Side-chain replacements in a nanobody against a Rubrobacter AhpC/TSA family protein

The target was an AhpC/TSA family protein from Rubrobacter, possibly a single domain of it. Its site took in helical residues around A43 to Q47 and V81 to E96, strand residues H38, S67, I69 and I109, and loop residues including R40, E41 and L71 to Y78. All structures and outcomes here were computed, and none was tested by experiment.

Target sequence: MALSPGTLAPFFSTIASGSGRRVSLRSCAGRPLVLVFHGRENAEVVQRVNRALRERYPRAEELTVASVIDLSFVPPLYWGVASMELDRAFRQAAAELPDGVDPKDYVVILPDWTGSTTRKYRARGARHEAVSVVVDADSTVLGTVEGDDPAEPILAALEGRSGGR

Starting nanobody: QVQLVESGGGLVQAGGSLRLSCAASGFTFSDYNVWWYRQAPGKEREWVAAIIVSLGVTWYADSVKGRFTISRDNAKNTVYLQMNSLKPEDTAVYYCNVAKTLFDLLGRNYWGQGTQVTVSA

Predicted complex (target, then binder):
């Protein structure tokens, strides 16, 4: 069952891949947050979401967009290897950014090694179909969007344009 | 153009063996991580084996450990899945998948068309 709109978003704190920056619910407060939960198979959804959202919210201080990657299938023995691979993903995405921006603010990759964050956000199916959770500046859930083409519903939630009655 | 072609599937009796192949063109396998997935009718696609080529690491799902072996032949630009001691529950379409990183946020995560494996009781 998805998170109820109007409730406080679940707590999380994670070291972002590539940048090494600690990102938490608390550190994201003060601006809207979009968490895109996905797996290995549908990681391309992150690029589509970022591209579409940055057309409307071009600067990082307007909106945080973070991917949360469920890595619970990775045996702990191989977490080091997976981490190196995620660092490569960060550098790859950073290379597509315009000159003059700080990549750590625009490419936010949050490894979920145990699946705990994914579970707290009720996003267990994200390995196969992305689950996007939209959070306001006060850390309150605005809504949940399922699908691998979620940008327009996310924008609607951010702007208070929830599906009409 | 990146192309992946799986082959080697078929019908086999329980306890038998098959060797699947994933042949690549348009890139060099030594630069890519390779995954084998399978999907049975009406079930979610599941990961079964992987090779991380930059470090020479392989890993396996618990359901296939000790029975399946992933390997690579760089001269043929081909990855193999040796499947031994096959069980009816191994029946599925098997797919190979490649990506330069574990996750490719730019959509460079390529799939083959799949090869059917059917294990009869």
């Amino acid at each position: 069952m998805a998170l109820s709109p109007g409730t406080l978003a679940p707590f999380f704190s994670t070291i972002a891949s590539g940048s090494g920056r600690r990102v938490s619910l608390r550190s994201c407060a003060g601006r809207p947050l979009v968490l895109v939960f996905h797996g290995r198979e549908n990681a391309e959804v992150v690029q589509r979401v970022n591209r579409a959202l940055r057309e409307r919210y071009p600067r990082a201080e307007e909106l945080t967009v973070a991917s949360v990657i469920d890595l619970s299938f990775v045996p702990p023995l191989y977490w080091g290897v997976a981490s190196m691979e995620l660092d490569r993903a960060f550098r790859q995405a950073a290379a597509e950014l315009p000159d003059g921006v700080d990549p750590k603010d625009y490419v936010v990759i949050l490894p979920d090694w145990t699946g705990s964050t994914t579970r707290k956000y009720r996003a267990r199916g994200a390995r196969h179909e992305a689950v996007s959770v939209v959070v306001d500046a006060d850390s309150t859930v605005l809504g949940t969007v399922e699908g691998d083409d979620p940008a327009e519903p996310i924008l609607a939630a951010l702007e208070g344009r929830s599906g009409g009655r | 153009q990146v192309q992946l072609v799986e082959s080697g599937g078929g019908l086999v009796q329980a306890g038998g063996s098959l060797r699947l192949s994933c042949a690549a063109s348009g890139f060099t396998f030594s630069d890519y991580n390779v995954w084998w997935y399978r999907q049975a009718p009406g079930k979610e696609r599941e990961w079964v084996a992987a090779i991380i080529v930059s470090l020479g690491v392989t890993w396996y799902a618990d359901s296939v450990k000790g029975r399946f072996t992933i390997s690579r032949d760089n001269a043929k630009n081909t990855v193999y899945l040796q499947m031994n001691s096959l069980k009816p529950e191994d029946t599925a379409v098997y797919y190979c998948n490649v990506a330069k990183t574990l996750f490719d946020l730019l959509g460079r995560n390529y799939w083959g068309q799949g090869t059917q494996v059917t294990v009869s009781a």

Numbering ran sequentially along each chain, without an antibody scheme. The binder's CDR3 lay against the target's helices and R40, while its CDR2 covered the target's V74 to V81 stretch. Each variant was compared with the template, the best design up to that point. All replacements were in the binder.

V98->S changed a CDR3 residue that had no lasting contact with the target. Predicted binding was unchanged. Serine made no contact either, and although binder L106 slipped off target Q92, the position seemed to matter little to the interface.

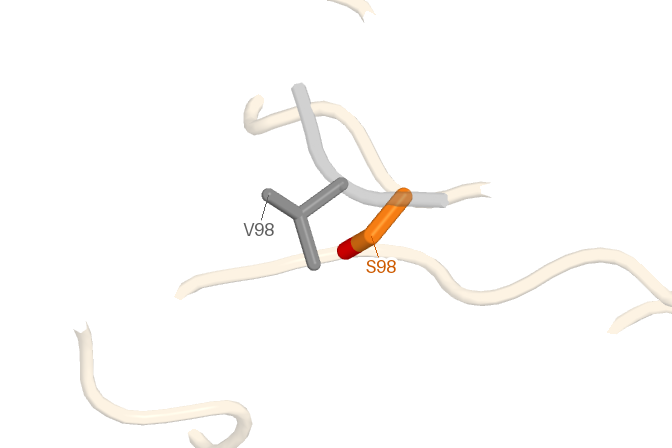
V98->S, with no target residue near enough to draw; close-ups show the old side chain in gray, the new one in orange and target residues in blue. Only one of the repeated predictions is pictured each time, with dashes for its possible hydrogen bonds; the description keeps to bonds found in a majority of the models.

N97->Y/D104->T/L106->D/G107->I altered CDR3, where N97 had hydrogen-bonded to target R40 and D104 to target Q92, L106 had rested against target Q47, Q92 and E96, and G107 had grazed target E44. The predicted effect was strongly negative. The binder could not be placed reliably. An aspartate near the acidic E96 may have been unfavorable, but no single cause could be assigned.

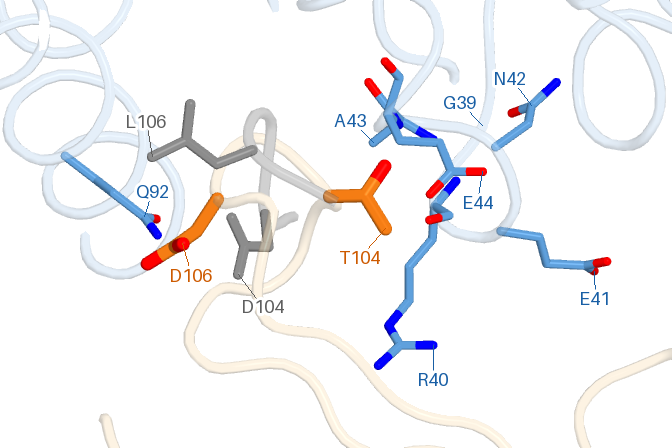
D104->T and L106->D laid onto the template's pose, with target G39 to E44 and Q92.

N97->Y was then made alone, removing the amide that bonded to target R40. This variant ranked lower, again without a dependable pose. The ring may have been too large for the space beside R40. The drop was smaller than for the combination, suggesting that the other replacements had added to the harm.

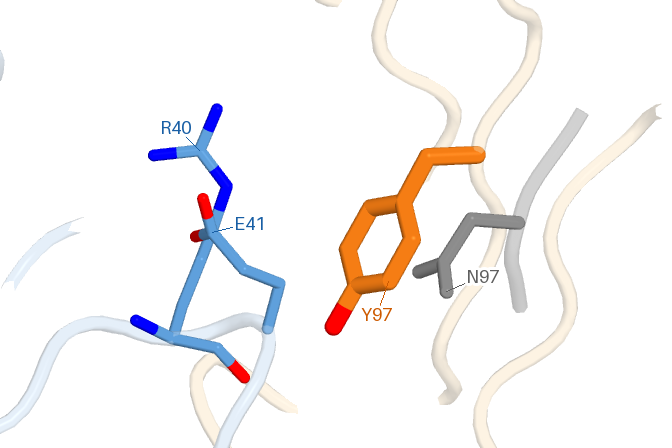
N97->Y beside target R40 and E41.

G107->V added a branched side chain where CDR3 had only brushed target E44. The ranking hardly moved. Valine found no partner, binder L102 lost its backbone hydrogen bond to target R40, and binder F103 shifted from R40 toward target E85. The loop apparently absorbed the change without benefit.

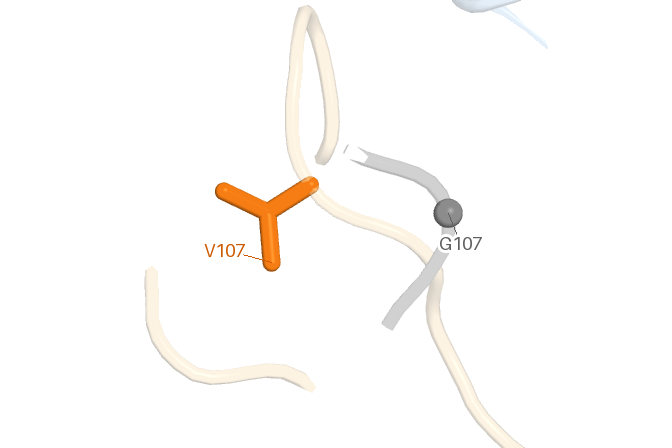
G107->V with the old binder laid onto the new pose and no target residue near enough to draw.

L105->Y replaced a CDR3 leucine that had touched only target A43. Predicted binding was improved, and this variant became the template. Tyrosine reached target H38, A43, V46, S67, A89 and I109 and hydrogen-bonded to S67, while binder F103 gained contact with target A82 and E85. The ring probably filled a largely nonpolar pocket between helices and strands, with its hydroxyl suited to the serine inside.

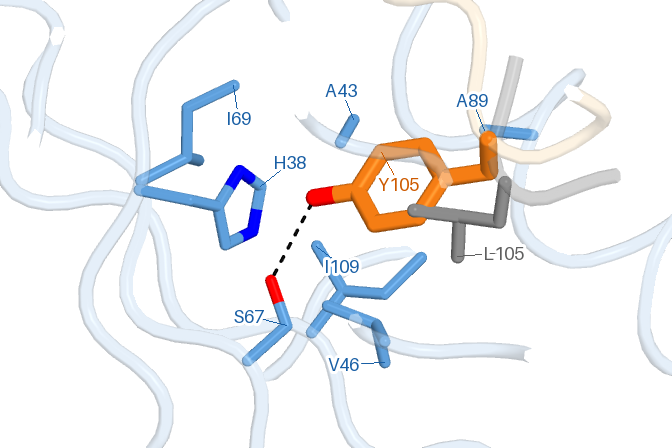
L105->Y among target H38, A43, V46, S67, I69, A89 and I109.

F29->I/Y32->R/T101->S/Y105->L combined changes at CDR1 residues that made no stable contact with changes at T101, which lay against target R88, and at the pocket tyrosine. It ranked far lower. S101 only skimmed target E85, L105 only skimmed target I69, and binder F103 left target R40. Emptying the pocket probably contributed, given the earlier comparison of leucine and tyrosine, though the other replacements may have too.

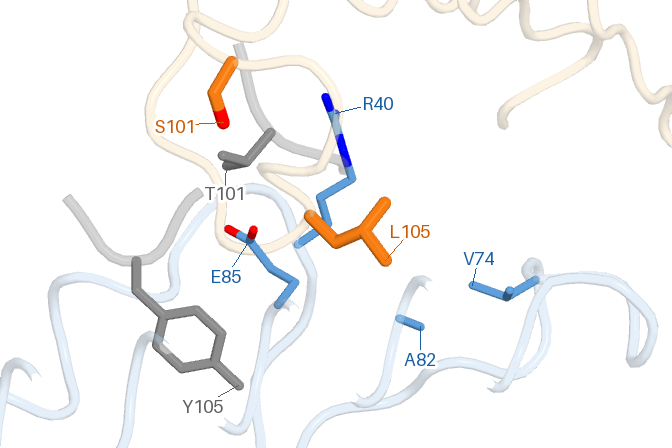
Y105->L and T101->S with the old binder laid onto the new pose, near target R40, V74, A82 and E85.

L106->N put a polar amide in place of a CDR3 leucine that, in this template, leaned on target Q92. The predicted effect was neutral. Asparagine made only glancing contact with target E44 and Q47, so the leucine's packing on this polar patch had probably been worth little.

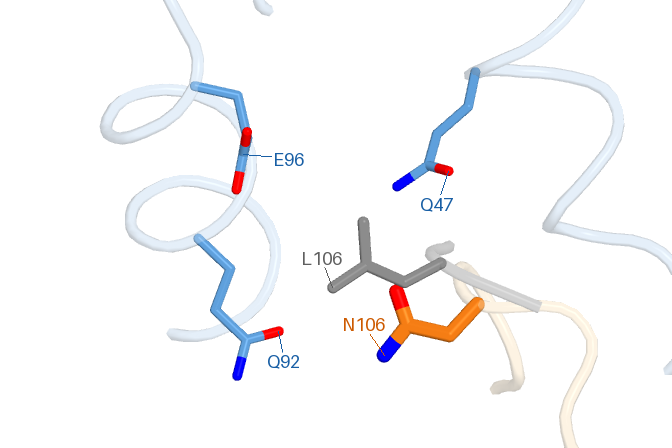
L106->N near target Q47, Q92 and E96.

D104->L removed a CDR3 carboxylate that now sat loosely beside target R40, A43 and E44. Predicted binding was reduced. Leucine lay against target R40 and E41 and formed a main-chain hydrogen bond with R40, but binder F103 lost R40 and binder Y105 lost target I109. A nonpolar side chain may have suited these charged neighbors poorly and unsettled the aromatic residues next to it.

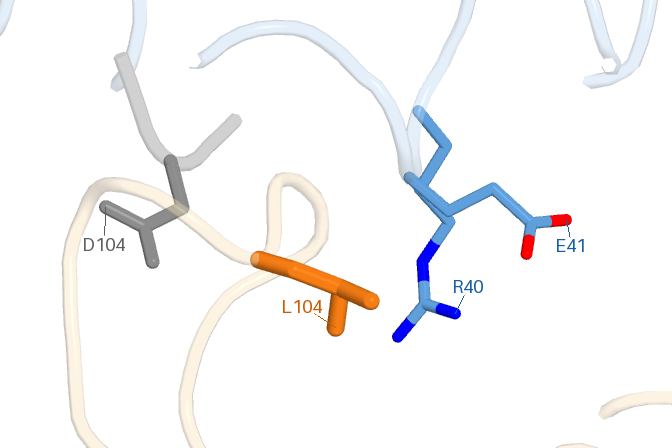
D104->L beside target R40 and E41.

T101->G took away the CDR3 side chain resting on target R88. The predicted effect was positive, and the glycine was carried into the template. It barely reached target E85. Binder W59 regained target P75, and binder Y105 picked up target L86 while losing I109 and its hydrogen bond to S67. The contacts did not clearly explain the gain; added backbone freedom may have let this version of the loop settle.

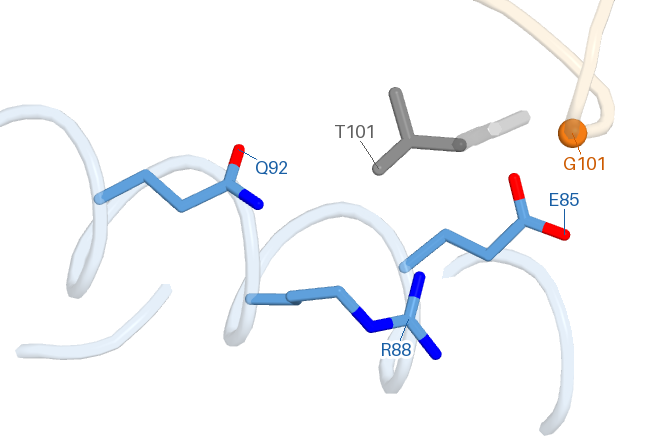
T101->G near target E85, R88 and Q92.

L102->M changed a CDR3 residue whose backbone bonded to target R40 and E85 and which packed against target F73, A82 and E85. The variant ranked lower. Methionine kept the bond to R40 and the packing on A82 and E85, but lost F73 and the bond to E85. Branched leucine probably fitted here more snugly than the flexible methionine.

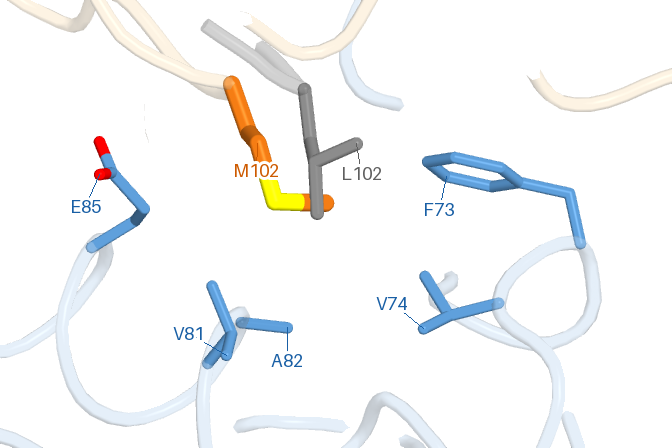
L102->M among target F73, V74, V81, A82 and E85.

L55->F/Y105->M/G107->P/N109->V involved CDR2 L55, which touched target Y78 and V81, and in CDR3 the pocket tyrosine, the glycine near target E44, and N109, which bonded to the backbone of target R40 and E41. Predicted binding was greatly reduced. F55 kept only V81, M105 and P107 had no persistent contact, and V109 just reached E41. Both the vacant pocket and valine's lack of a hydrogen-bonding side chain were plausible causes.

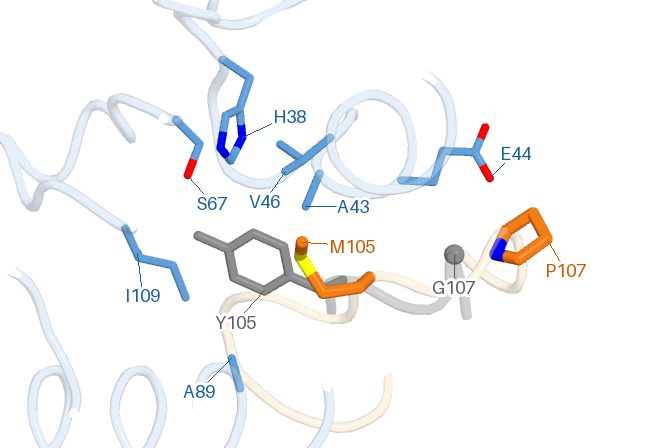
Y105->M and G107->P with target H38, A43, E44, V46, S67, A89 and I109.

A99->I/G101->Y/F103->M/G107->V enlarged small CDR3 residues lying lightly against target R40, E85 and E44, and replaced F103, which had nestled among target R40, I69, L71, E85 and L86. The predicted effect was strongly negative, and no trustworthy pose emerged. Crowding or loss of the phenyl ring could have been responsible; G107->V alone had been tolerated in the starting design.

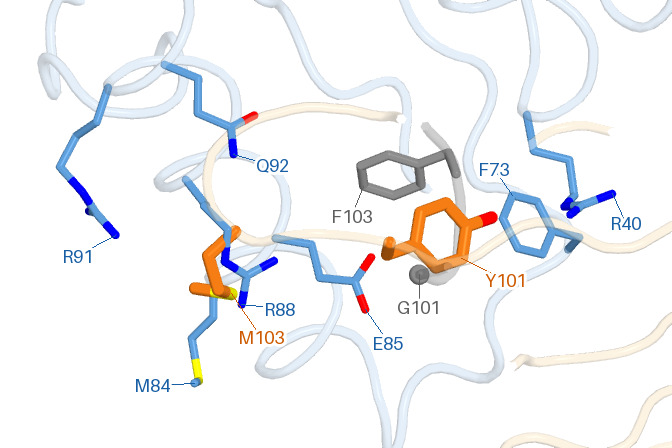
F103->M and G101->Y laid onto the template's pose, with target R40, F73, M84, E85, R88, R91 and Q92.

G101->T/Y105->L/L106->N/N109->S changed the CDR3 glycine near target E85, the pocket tyrosine, the leucine now grazing target E44 and Q47, and the asparagine bonded to the target backbone. This variant ranked much lower. T101 brushed target E85 and R88 and N106 bonded to target Q92, but L105 reached only target A43 and A89, and S109 made no stable contact. Shortening the side chains at 105 and 109 probably cost more than the new bond returned.

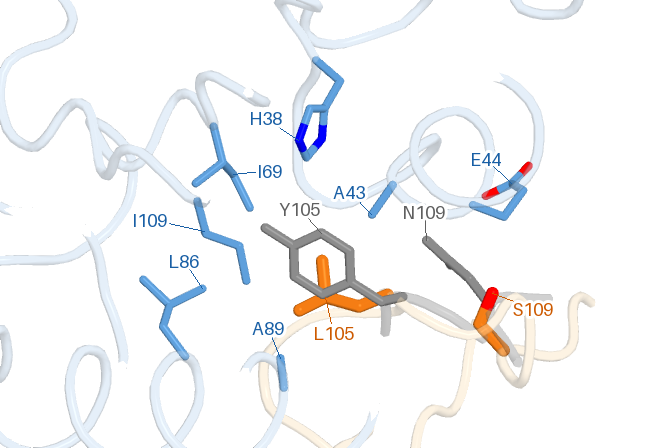
Y105->L and N109->S with target H38, A43, E44, I69, L86, A89 and I109.

L55->R/G101->Y/F103->W/Y105->M replaced the CDR2 leucine on target Y78 and V81, the glycine near target E85, and both CDR3 rings, which sat by target I69 and A43 respectively. Predicted binding was sharply reduced. R55 kept V81, Y101 met target R88, and W103 held the phenylalanine's partners and added target A82. M105 touched target A43, V46 and A89 and made a backbone hydrogen bond with target Q92. With so much contact retained, the size of the loss was not readily explained.

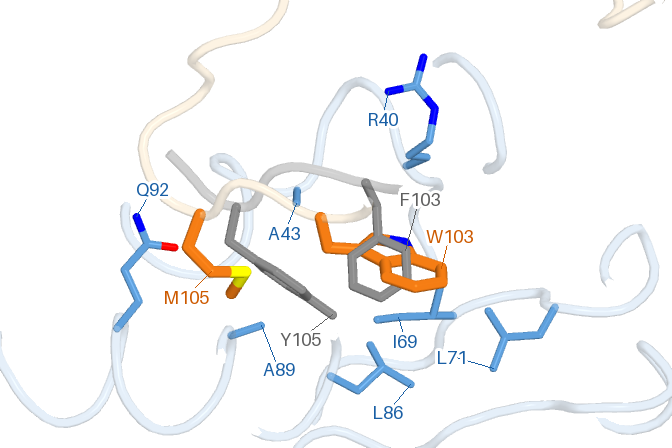
F103->W and Y105->M among target R40, A43, I69, L71, L86, A89 and Q92.

L55->W/W59->E/L102->N/Y105->K changed the CDR2 residues covering target F73 to V81, along with the CDR3 leucine by target A82 and the pocket tyrosine. The variant ranked far lower, and the binder took a different pose. W55 bonded to target S72 and met F73, T118 and R124, E59 kept only F73, N102 bonded to the backbone of target S13, and K105 had no steady partner. Charged or polar groups in place of nonpolar anchors probably undid the original fit.

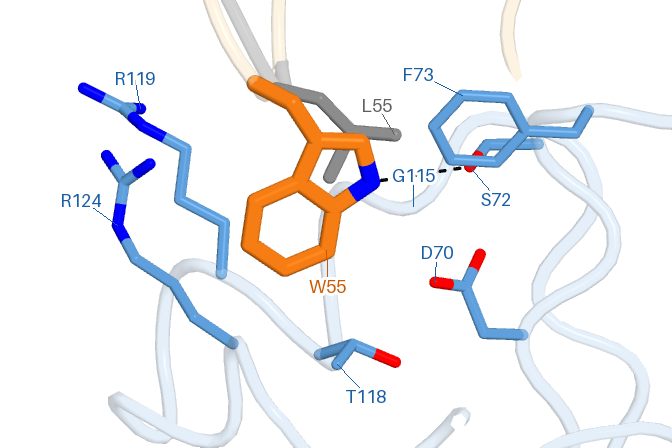
L55->W with the old binder laid onto the new pose, near target D70, S72, F73, G115, T118, R119 and R124.

F29->I/W35->L/G101->T/L106->R altered CDR1 at F29, which had no stable contact, and W35, which lay on target R40 and F73, and CDR3 at the residues skimming target E85 and target E44 and Q47. Predicted binding was improved, making this the template. R106 lay along target Q47 and formed a salt bridge with E96, T101 bonded to target Q92, L35 kept R40, and I29 stayed out of contact. Binder S54 and the backbone of binder T58 gained hydrogen bonds to target E85 and Y78. Arginine's reach and charge plausibly suited the acidic helix, but no replacement was isolated, and threonine at 101 had earlier done less well than glycine.

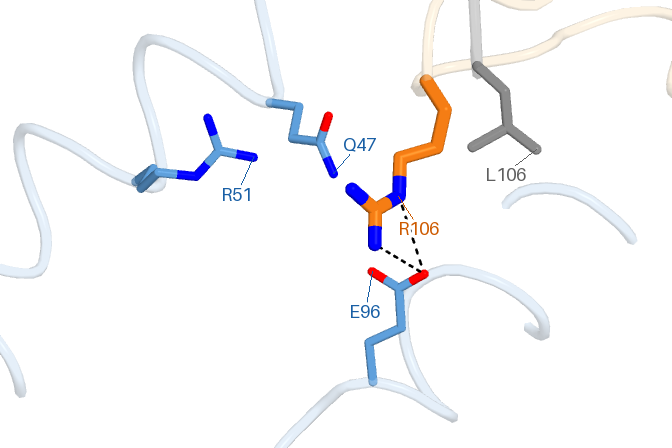
L106->R beside target Q47, R51 and E96.

N97->Q lengthened by a methylene the CDR3 amide bonded to target R40. The predicted effect was strongly negative. Glutamine still bonded to R40, but binder T101 lost its bond to target Q92. That seemed a small change for such a loss, although, taken with N97->Y, it suggested little room for anything larger than asparagine.

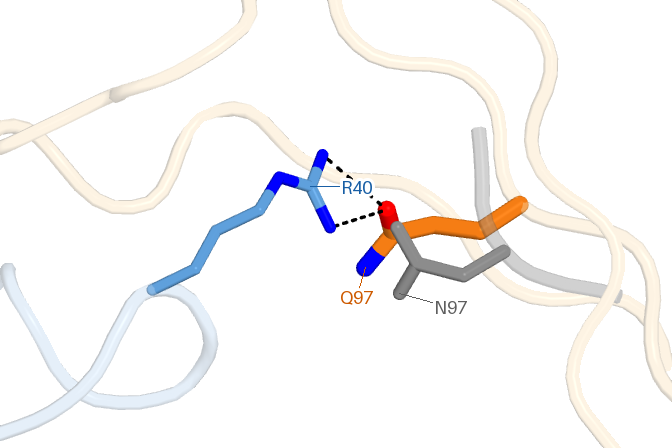
N97->Q beside target R40.

Y105->K replaced the CDR3 tyrosine, which again touched target H38, A43, V46, S67, A89 and I109 and bonded to S67. Predicted binding was greatly reduced, and the binder had no reliable placement. Lysine probably could neither fill the pocket as the ring did nor bury its charge there.

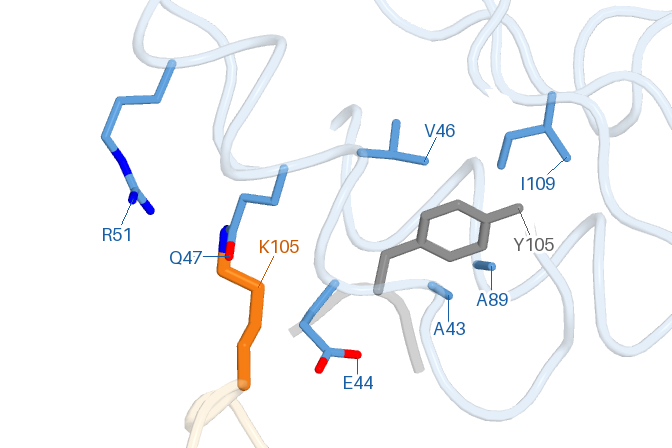
Y105->K laid onto the template's pose, with target A43, E44, V46, Q47, R51, A89 and I109.

The best design overall carried F29->I/W35->L/L105->Y/L106->R, with position 101 back at its original threonine. It ranked far higher than the starting nanobody, and its interface was predicted with confidence.

Final nanobody: QVQLVESGGGLVQAGGSLRLSCAASGFTISDYNVLWYRQAPGKEREWVAAIIVSLGVTWYADSVKGRFTISRDNAKNTVYLQMNSLKPEDTAVYYCNVAKTLFDYRGRNYWGQGTQVTVSA

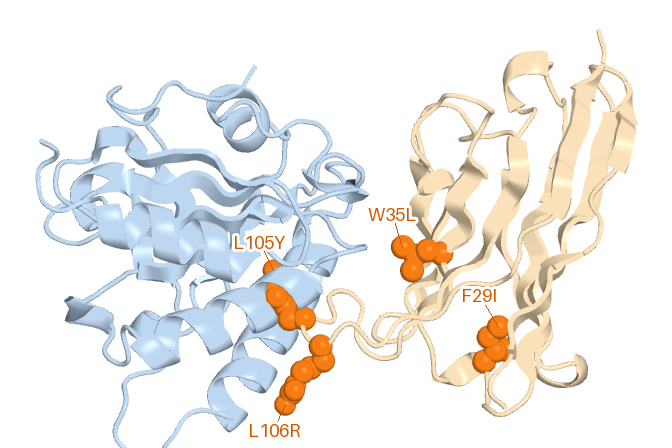
The final complex, with the target in pale blue, the binder in pale orange and side chains that differ from the start as orange spheres.

For this target, the predictions favored an interface built on CDR3. The clearest preference was for tyrosine at binder 105, in the pocket formed by target H38, A43, V46, S67, A89 and I109; its bond to S67 came and went, so filling the pocket probably mattered more. Beside it, binder F103 covered target I69, L71 and L86, though it was never replaced alone. Around target R40, the predictions preferred a short amide at 97, aspartate over leucine at 104 and leucine over methionine at 102. Arginine at 106 opposite target E96, nonpolar L55 and W59 on the target's V74 to V81 stretch, and asparagine at 109 had support only from combined changes. Binder framework residues Y37, R45 and E44 supplied untested polar contacts to target R40, E41 and H128, respectively.

Binder 98 and 107 tolerated the single replacements tried, and 101 accommodated glycine or threonine depending on context. The predictions argued against a charged or smaller side chain at 105, a larger one at 97, and changing several anchoring residues at once.